Q: The target is the biofilm protein TabA from the Klebsiella/Raoultella group.

Target sequence: MLIASLDNVSEDIKPLTEILNHPDLALSALINTPPGKYSVQGQEWFYIVSEGETKPGTGHYPEFHQRYGDIQLVISGTETIYFRTTPPDAEEYRTPPAATDLYFLEHSPTNGSVVLNQGEFIVFYPGEIHKPMCHTAGRANSVKKLVVKFPYPRQE

Starting antibody Fv, with heavy (HC) and light (LC) chains each numbered sequentially: VH: QVQLVQSGAEVKKPGASVKVSCKASGYDFTSNKLHWVRQAPGQGLEWMGYISPSLGRTKYHQNFKDRVTMTRDTSISTAYMELSRLRSDDTAVYYCARESSHTSFLDLIAYWGQGTTVTVSS VL: DIVMSQSPSSLSASVGDRVTITCKSSQSLQDFLDFIYELAWYQQKPGKSPKLLIYWAYNLASGVPDRFSGSGSGTDFTLTISSLQPEDFATYYCQQSLSGYTFGQGTKLEIK

The predicted pose of the binder on its target:
Amino acid sequence: MLIASLDNVSEDIKPLTEILNHPDLALSALINTPPGKYSVQGQEWFYIVSEGETKPGTGHYPEFHQRYGDIQLVISGTETIYFRTTPPDAEEYRTPPAATDLYFLEHSPTNGSVVLNQGEFIVFYPGEIHKPMCHTAGRANSVKKLVVKFPYPRQE
Amino acid sequence: QVQLVQSGAEVKKPGASVKVSCKASGYDFTSNKLHWVRQAPGQGLEWMGYISPSLGRTKYHQNFKDRVTMTRDTSISTAYMELSRLRSDDTAVYYCARESSHTSFLDLIAYWGQGTTVTVSS
Amino acid sequence: DIVMSQSPSSLSASVGDRVTITCKSSQSLQDFLDFIYELAWYQQKPGKSPKLLIYWAYNLASGVPDRFSGSGSGTDFTLTISSLQPEDFATYYCQQSLSGYTFGQGTKLEIK
Repeated sequence: MLIASLDNVSEDIKPLTEILNHPDLALSALINTPPGKYSVQGQEWFYIVSEGETKPGTGHYPEFHQRYGDIQLVISGTETIYFRTTPPDAEEYRTPPAATDLYFLEHSPTNGSVVLNQGEFIVFYPGEIHKPMCHTAGRANSVKKLVVKFPYPRQE
Repeated sequence: QVQLVQSGAEVKKPGASVKVSCKASGYDFTSNKLHWVRQAPGQGLEWMGYISPSLGRTKYHQNFKDRVTMTRDTSISTAYMELSRLRSDDTAVYYCARESSHTSFLDLIAYWGQGTTVTVSS
Repeated sequence: DIVMSQSPSSLSASVGDRVTITCKSSQSLQDFLDFIYELAWYQQKPGKSPKLLIYWAYNLASGVPDRFSGSGSGTDFTLTISSLQPEDFATYYCQQSLSGYTFGQGTKLEIK
């Protein structure tokens, strides 16, 4: 997982830099983008703009994906994302239907967290456990956010 | 255990208002939306709206937005639905229901109160 | 609103029968995140509150017997009871949650 700001993109995410530099993902464009799912012509990655209220960390489960990595970026508001630094064990989740890419850990704790403000993002690769949309400092927030889904590993 | 306990049956005249309460227990009341769903006699289920208890934000179905008000009192873990200008076709069982969310954005209506019968008759 | 149409509106079957109930939506129910179908199935017995049976089209809710299953994709979904039991007498509702919340009109299952 990688944590950064649009104002200071690390070279460690250079393969994702072309995604983050796409004109549709400029912060000024995202502020005006309605919630929805968006395809990008000629690209295997796609993005979602969503709005919602944060929850207490007890209101939902940690999750991970197997097909896609996530770039999760705050467009407006403040979001805490909890995460775990170790991969899931097979006993910790149920295998979803083949058409879905969402795995839950109903009984597994997280061991780290990050607070994201406007223009800040975190990258989760497949298998990396996260619990997004949590309260910051015990307070509910309205959050507008971007999620980029990119295939990983890349198809050659 | 998640429990939703609703106020008792009510009989109202046309033009009156009714306020149904829903007391929640067994979870953090502010963690999940509460929905209101009604069912007229012999009919199907009709979604009326929800309230987000933490911020008090509401969303109402178009058919009710002019007459319904959903509120909550977080100090007693209680949600309220008030329906005004009652008509005879508002006779129904009114349910409160809590979402069960496995994700931060995707909500399931999973836990239901016992229902409150509201009868509107002249 | 996304319109939800159930078929049949009622049916009678014997204990041990395989029963299917269908639900059709006016548009695809696949969500924007993680490719989940935003479709649930509920059971309601006379005089009782609805009970969640199936969520995200395929997943059994906690405590639901494994004779219940969900299938389908896009706009067409099916609830199946593989071997009907006497306690399965009820009305069944599908419900979408992709855009607002809309229930199908219900399917009444009578056991003969």

A: All the structures and binding outcomes here are predictions from modeled complexes, not measurements.

Q: What does LC L33V, in CDR-L1, do?

A: It performs about the same as the start in silico. LC Leu33 rests against target Ile48 and Val147, while the shorter valine reaches only Ile48. Touching Val147 from here seems to matter little. The starting sequence remains the working design.

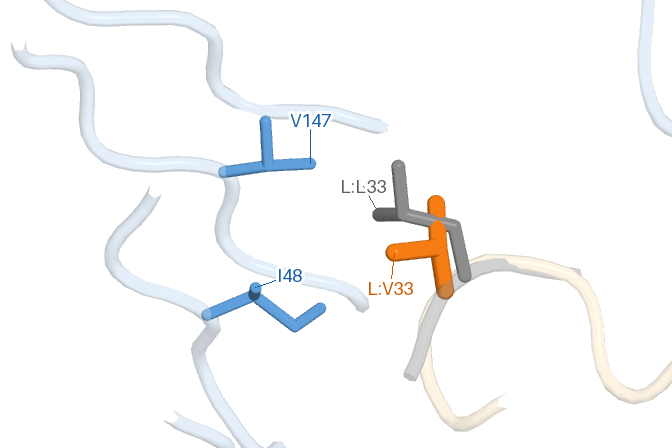
LC L33V beside target Ile48 and Val147, with the old side chain gray, the new one orange and target residues blue. Throughout, dashed lines are the polar contacts of just the one model drawn; the text follows the consensus of the predictions, so the two can differ.

Q: And LC N59K, in CDR-L2?

A: This variant underperforms badly in silico and is dropped. LC Asn59 has no consistent contact with the target, and with lysine there the complex cannot be modeled with confidence. The contacts do not explain the loss.

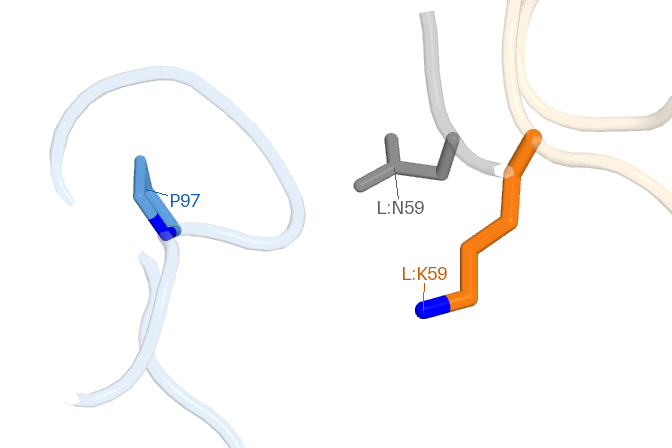
LC N59K, shown with target Pro97.

Q: How does HC S104L, in CDR-H3, fare?

A: It underperforms the working design in silico. HC Ser104 sits against target Met133. Leucine keeps that contact and adds target Lys55, but HC Leu55 loses touch with target Ala140. The larger side chain may fit only by displacing its neighbors, and serine stays.

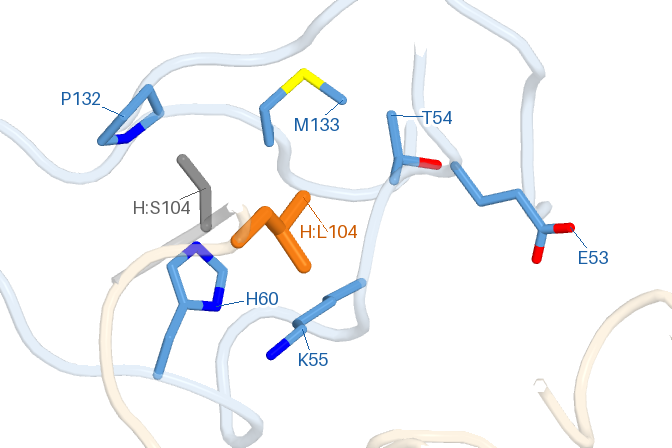
HC S104L among target Lys55, His60, Pro132 and Met133.

Q: What about LC L33W?

A: In silico it is roughly a tie, so leucine stays. Tryptophan keeps leucine's contacts with target Ile48 and Val147 and extends to Ser50. Elsewhere, LC Trp56 gains target Leu102, while HC Thr103 loses target Phe104. This hydrophobic patch appears to accept different sizes here without rewarding extra bulk.

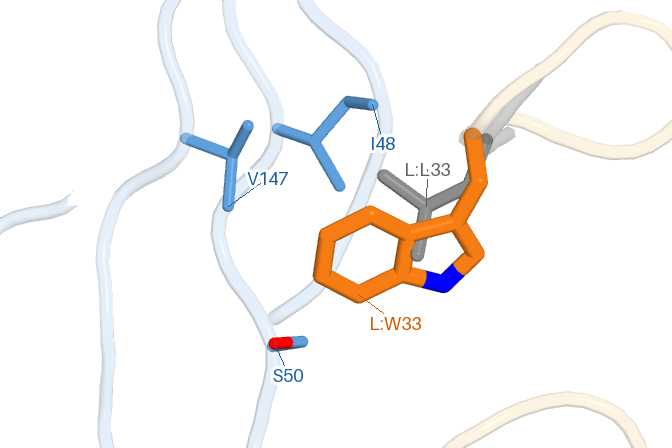
LC L33W with target Ile48, Ser50 and Val147.

Q: What comes of HC F105Y, in CDR-H3?

A: The variant outperforms the start in silico and becomes the working design. HC Phe105 lies against target Ser50, Met133 and Lys145, whereas tyrosine only grazes Ser50, Lys145 and Val147. HC Leu55 picks up target Ser142 and LC Trp56 picks up target Leu102, while HC Thr103 leaves target Phe104. A hydroxyl may suit these partly polar surroundings, but the ring's lighter contacts do not clearly explain the gain.

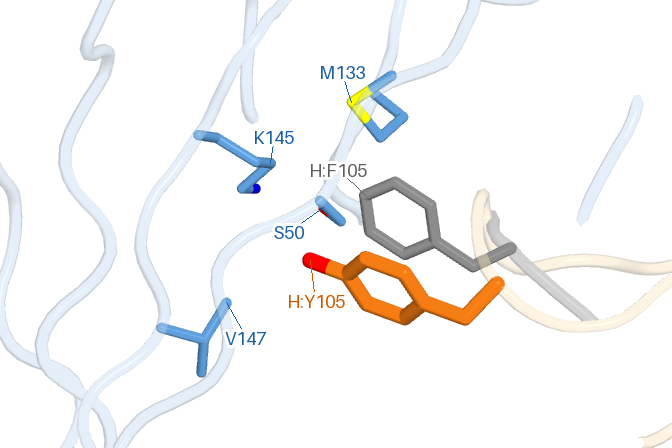
HC F105Y near target Ser50, Met133, Lys145 and Val147.

Q: Suppose HC S104G is combined with LC F32L, F35R and Y55V?

A: Together they underperform by a wide margin in silico, and none is kept. In the working design, HC Ser104 touches target Met133, and LC Tyr55, in the framework, hydrogen-bonds to target Arg94. In CDR-L1, LC Phe32 meets target Lys37 and Phe46, and LC Phe35 meets target Phe46, Arg67 and Tyr68. The variant yields no reliable binding arrangement. Removing aromatic rings while adding a flexible glycine could be costly, but no single swap can be blamed.

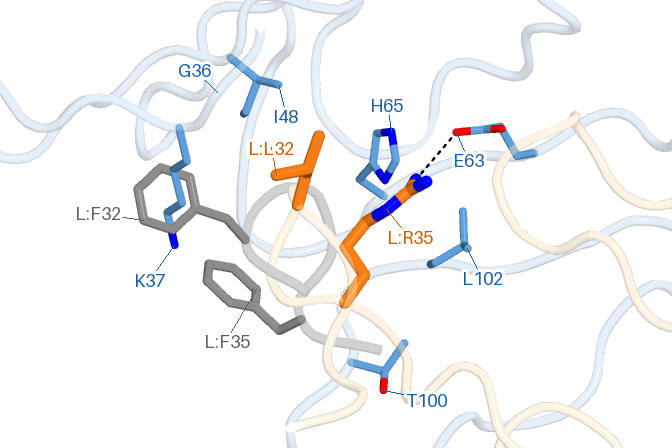
LC F35R and F32L, with target residues including Lys37, Ile48, Glu63 and Leu102.

Q: How about HC S31Y and S54N with LC Q30V and I36N?

A: In silico this set underperforms severely, leaving the working design unchanged. Beforehand, HC Ser31 in CDR-H1 rests on target Pro56, and HC Ser54 in CDR-H2 hydrogen-bonds to target Glu53. In CDR-L1, LC Gln30 brushes target Ala99, and LC Ile36 lies against target Thr100 and Leu102. The variant's placement is too uncertain to read new contacts. Crowding at the serine sites and lost hydrophobic packing are both plausible, and cannot be separated.

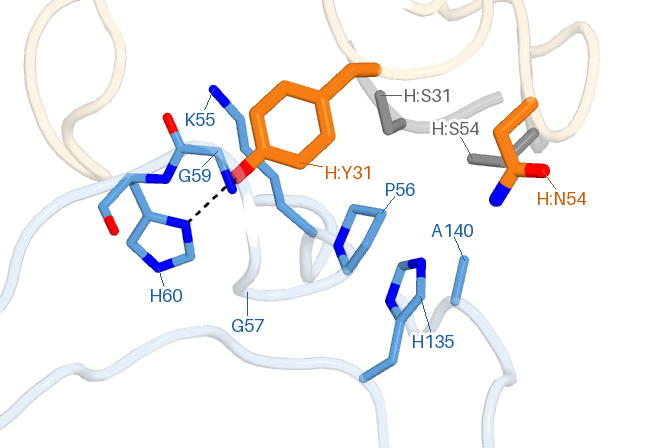
HC S31Y and S54N, with target residues including Lys55, Pro56, His135 and Ala140.

Q: What happens with HC S54L alone?

A: It strongly underperforms in silico, so serine is retained. The hydrogen bond from HC Ser54 to target Glu53 gives way to a leucine contact with target Ala140, and HC Leu55 loses target Ser142. A bulky, nonpolar side chain probably sits poorly beside that carboxylate and may disturb the neighboring packing.

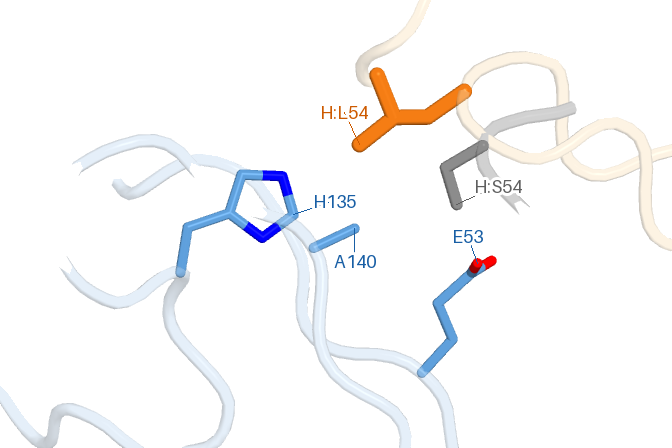
HC S54L beside target Glu53, His135 and Ala140.

Q: And LC F32D?

A: This swap outperforms the working design in silico and is carried forward with HC F105Y. LC Phe32 touches target Lys37 and Phe46, while aspartate keeps only Lys37. A negative charge near that lysine may be worth more than the aromatic contact, although no salt bridge appears in the model.

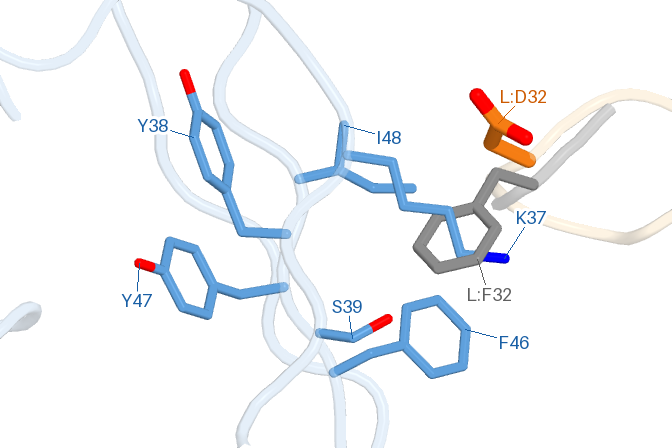
LC F32D with target Lys37, Phe46 and their neighbors.

Q: What is the effect of HC S31R and N32H plus LC D32A and F35Y?

A: The combination underperforms heavily in silico and is discarded. In the working design, HC Ser31 contacts target Pro56, and its CDR-H1 neighbor Asn32 just reaches target Gly59. LC Asp32 sits against target Lys37, and LC Phe35 against target Phe46, Arg67 and Tyr68. No trustworthy complex emerges after the swaps. Giving up the aspartate might contribute, but the cause is unresolved.

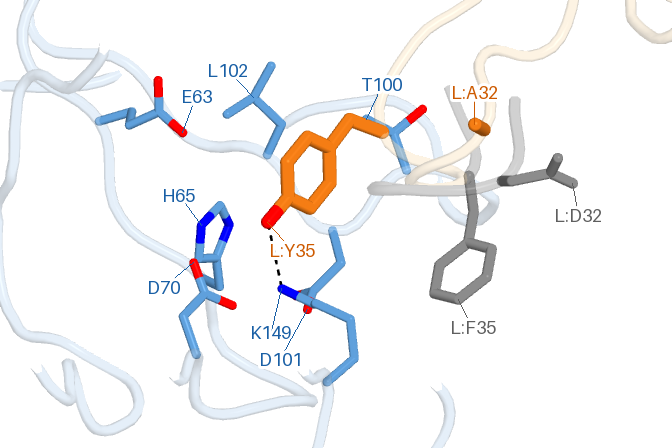
LC F35Y and D32A, with target residues including Glu63, His65, Leu102 and Lys149.

Q: How does LC D34L, in CDR-L1, compare?

A: It underperforms in silico and is not adopted. LC Asp34 forms a salt bridge with target Lys149, a hydrogen bond to His65 and a backbone hydrogen bond with Asp101. It also touches target Leu102 and sits close to the like-charged Glu63. Leucine retains only the Leu102 contact.

Nearby, LC Asp32 gains target Phe46, and LC Leu33 trades packing against target Lys149 for a backbone hydrogen bond to it. LC Phe35 loses target Arg67, and HC Thr103 loses its backbone hydrogen bond to target Lys55. Relieving the charge repulsion apparently fails to repay the lost polar interactions.

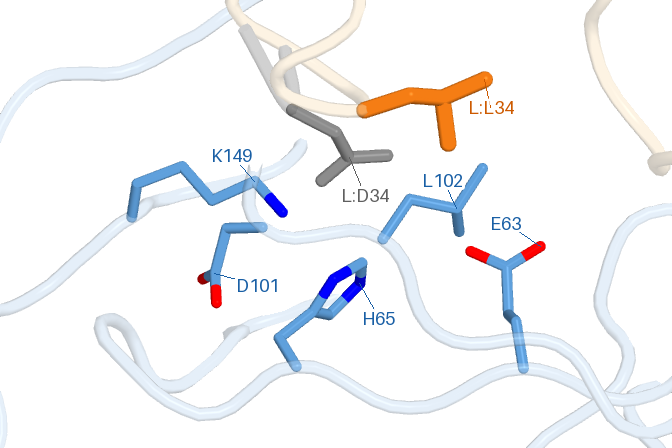
LC D34L among target Glu63, His65, Asp101, Leu102 and Lys149.

Q: What about HC S104A together with LC L33M, D34Y and N59K?

A: In silico this variant outperforms the working design and replaces it, with all four swaps kept. The binder shifts on the target. LC Tyr34 gives up aspartate's bonds to target His65, Asp101 and Lys149, but hydrogen-bonds to Glu63 and lies against Glu63, Leu102 and Phe104. HC Ala104 loses the hydrogen bonds that serine makes to target His60 and the Pro132 backbone. It still touches target Pro132 and Met133, and its backbone bonds to target Lys55. LC Met33 keeps target Ile48 and Val147 but leaves Lys149. LC Lys59, like the asparagine, has no lasting contact.

Elsewhere, HC His102 gains a hydrogen bond to target Tyr61, HC Thr103 regains target Phe104, and LC Phe35 exchanges target Arg67 for Lys37. Hydrogen bonds from HC Ser54 to target Glu53 and from HC Tyr105 to target Gln72 disappear.

Turning a repulsion with target Glu63 into a hydrogen bond is an attractive explanation, but no variant isolates it. LC N59K, so damaging alone in the starting design, is carried along here, which suggests that its effect depends on context.

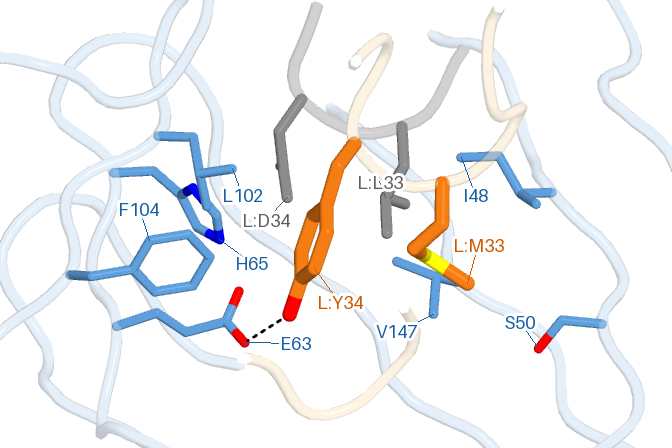
LC D34Y and L33M, with target residues including Ile48, Glu63, Leu102, Phe104 and Val147.

Q: What does LC M33F do?

A: The swap underperforms in silico, so methionine stays. Both side chains contact target Ile48 and Val147. HC Ser54 recovers its hydrogen bond to target Glu53 and LC Tyr58 gains packing against target Ala98, while HC Leu55 loses target Ala140. These changes offer no clear explanation. Since tryptophan is tolerated in the starting design, any penalty for a ring may be particular to the shifted arrangement.

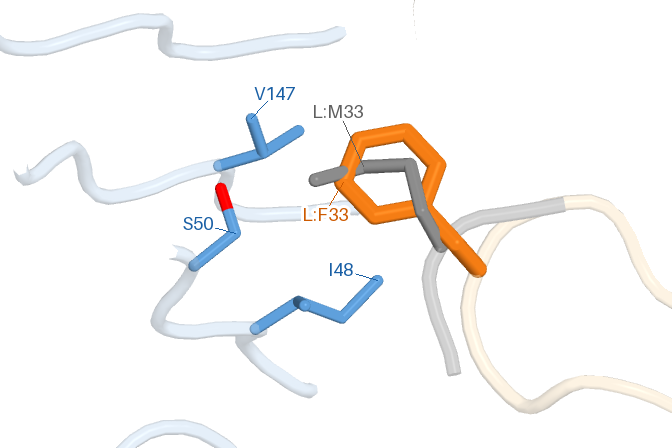
LC M33F beside target Ile48, Ser50 and Val147.

Q: And LC I36Y?

A: It underperforms sharply in silico and is set aside. LC Ile36 rests on target Leu102, whereas tyrosine meets target Ala99 instead. LC Tyr34 also loses target Phe104, LC Phe35 loses target Lys37, and LC Tyr58 loses its hydrogen bond to the backbone of target Ala98. The ring seems unable to take isoleucine's place without unsettling nearby contacts.

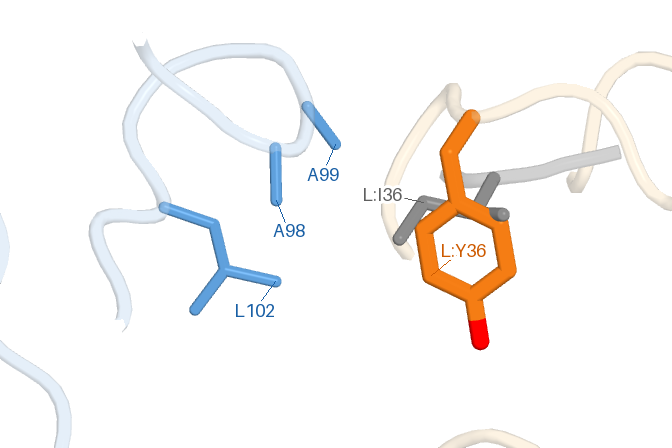
LC I36Y with target Ala98, Ala99 and Leu102.

Q: Which design is best overall?

A: The one carrying HC S104A and F105Y with LC F32D, L33M, D34Y and N59K. It far outperforms the start in silico, and its interface is predicted with confidence.

Final sequence: VH: QVQLVQSGAEVKKPGASVKVSCKASGYDFTSNKLHWVRQAPGQGLEWMGYISPSLGRTKYHQNFKDRVTMTRDTSISTAYMELSRLRSDDTAVYYCARESSHTAYLDLIAYWGQGTTVTVSS VL: DIVMSQSPSSLSASVGDRVTITCKSSQSLQDDMYFIYELAWYQQKPGKSPKLLIYWAYKLASGVPDRFSGSGSGTDFTLTISSLQPEDFATYYCQQSLSGYTFGQGTKLEIK

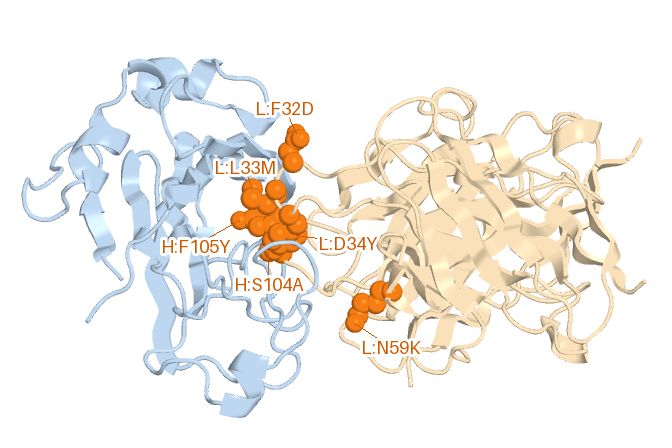
The whole final complex, with the target pale blue, the binder pale orange and side chains that differ from the start as orange spheres.

Q: What does this target want from a binder?

A: The predictions favor a CDR-H3 that surrounds target Lys55 with polar partners: HC Asp107, Ser101 and the backbone of Thr103 and Ala104. Beside them, HC His102 bonds to target Tyr61. They favor a small residue at HC 104 against target Pro132 and Met133, and tyrosine at HC 105, which hydrogen-bonds to target Lys145 in the final model. HC Ser52, Leu55 and Arg57 cover target Glu53, Ala140 and Ser142.

On the light chain, they favor aspartate at LC 32 near target Lys37 and a hydrophobic residue at LC 33 over target Ile48 and Val147. LC Tyr34, supported only as part of a combination, reaches both target Glu63 and the nonpolar Leu102 and Phe104. LC Phe35 covers target Phe46, and the branched LC Ile36 covers target Leu102.

The predictions argue against leucine at HC 54, HC 104 or LC 34, tyrosine at LC 36, and phenylalanine in place of LC Met33. Extra bulk or added contacts alone do not reliably improve predicted binding.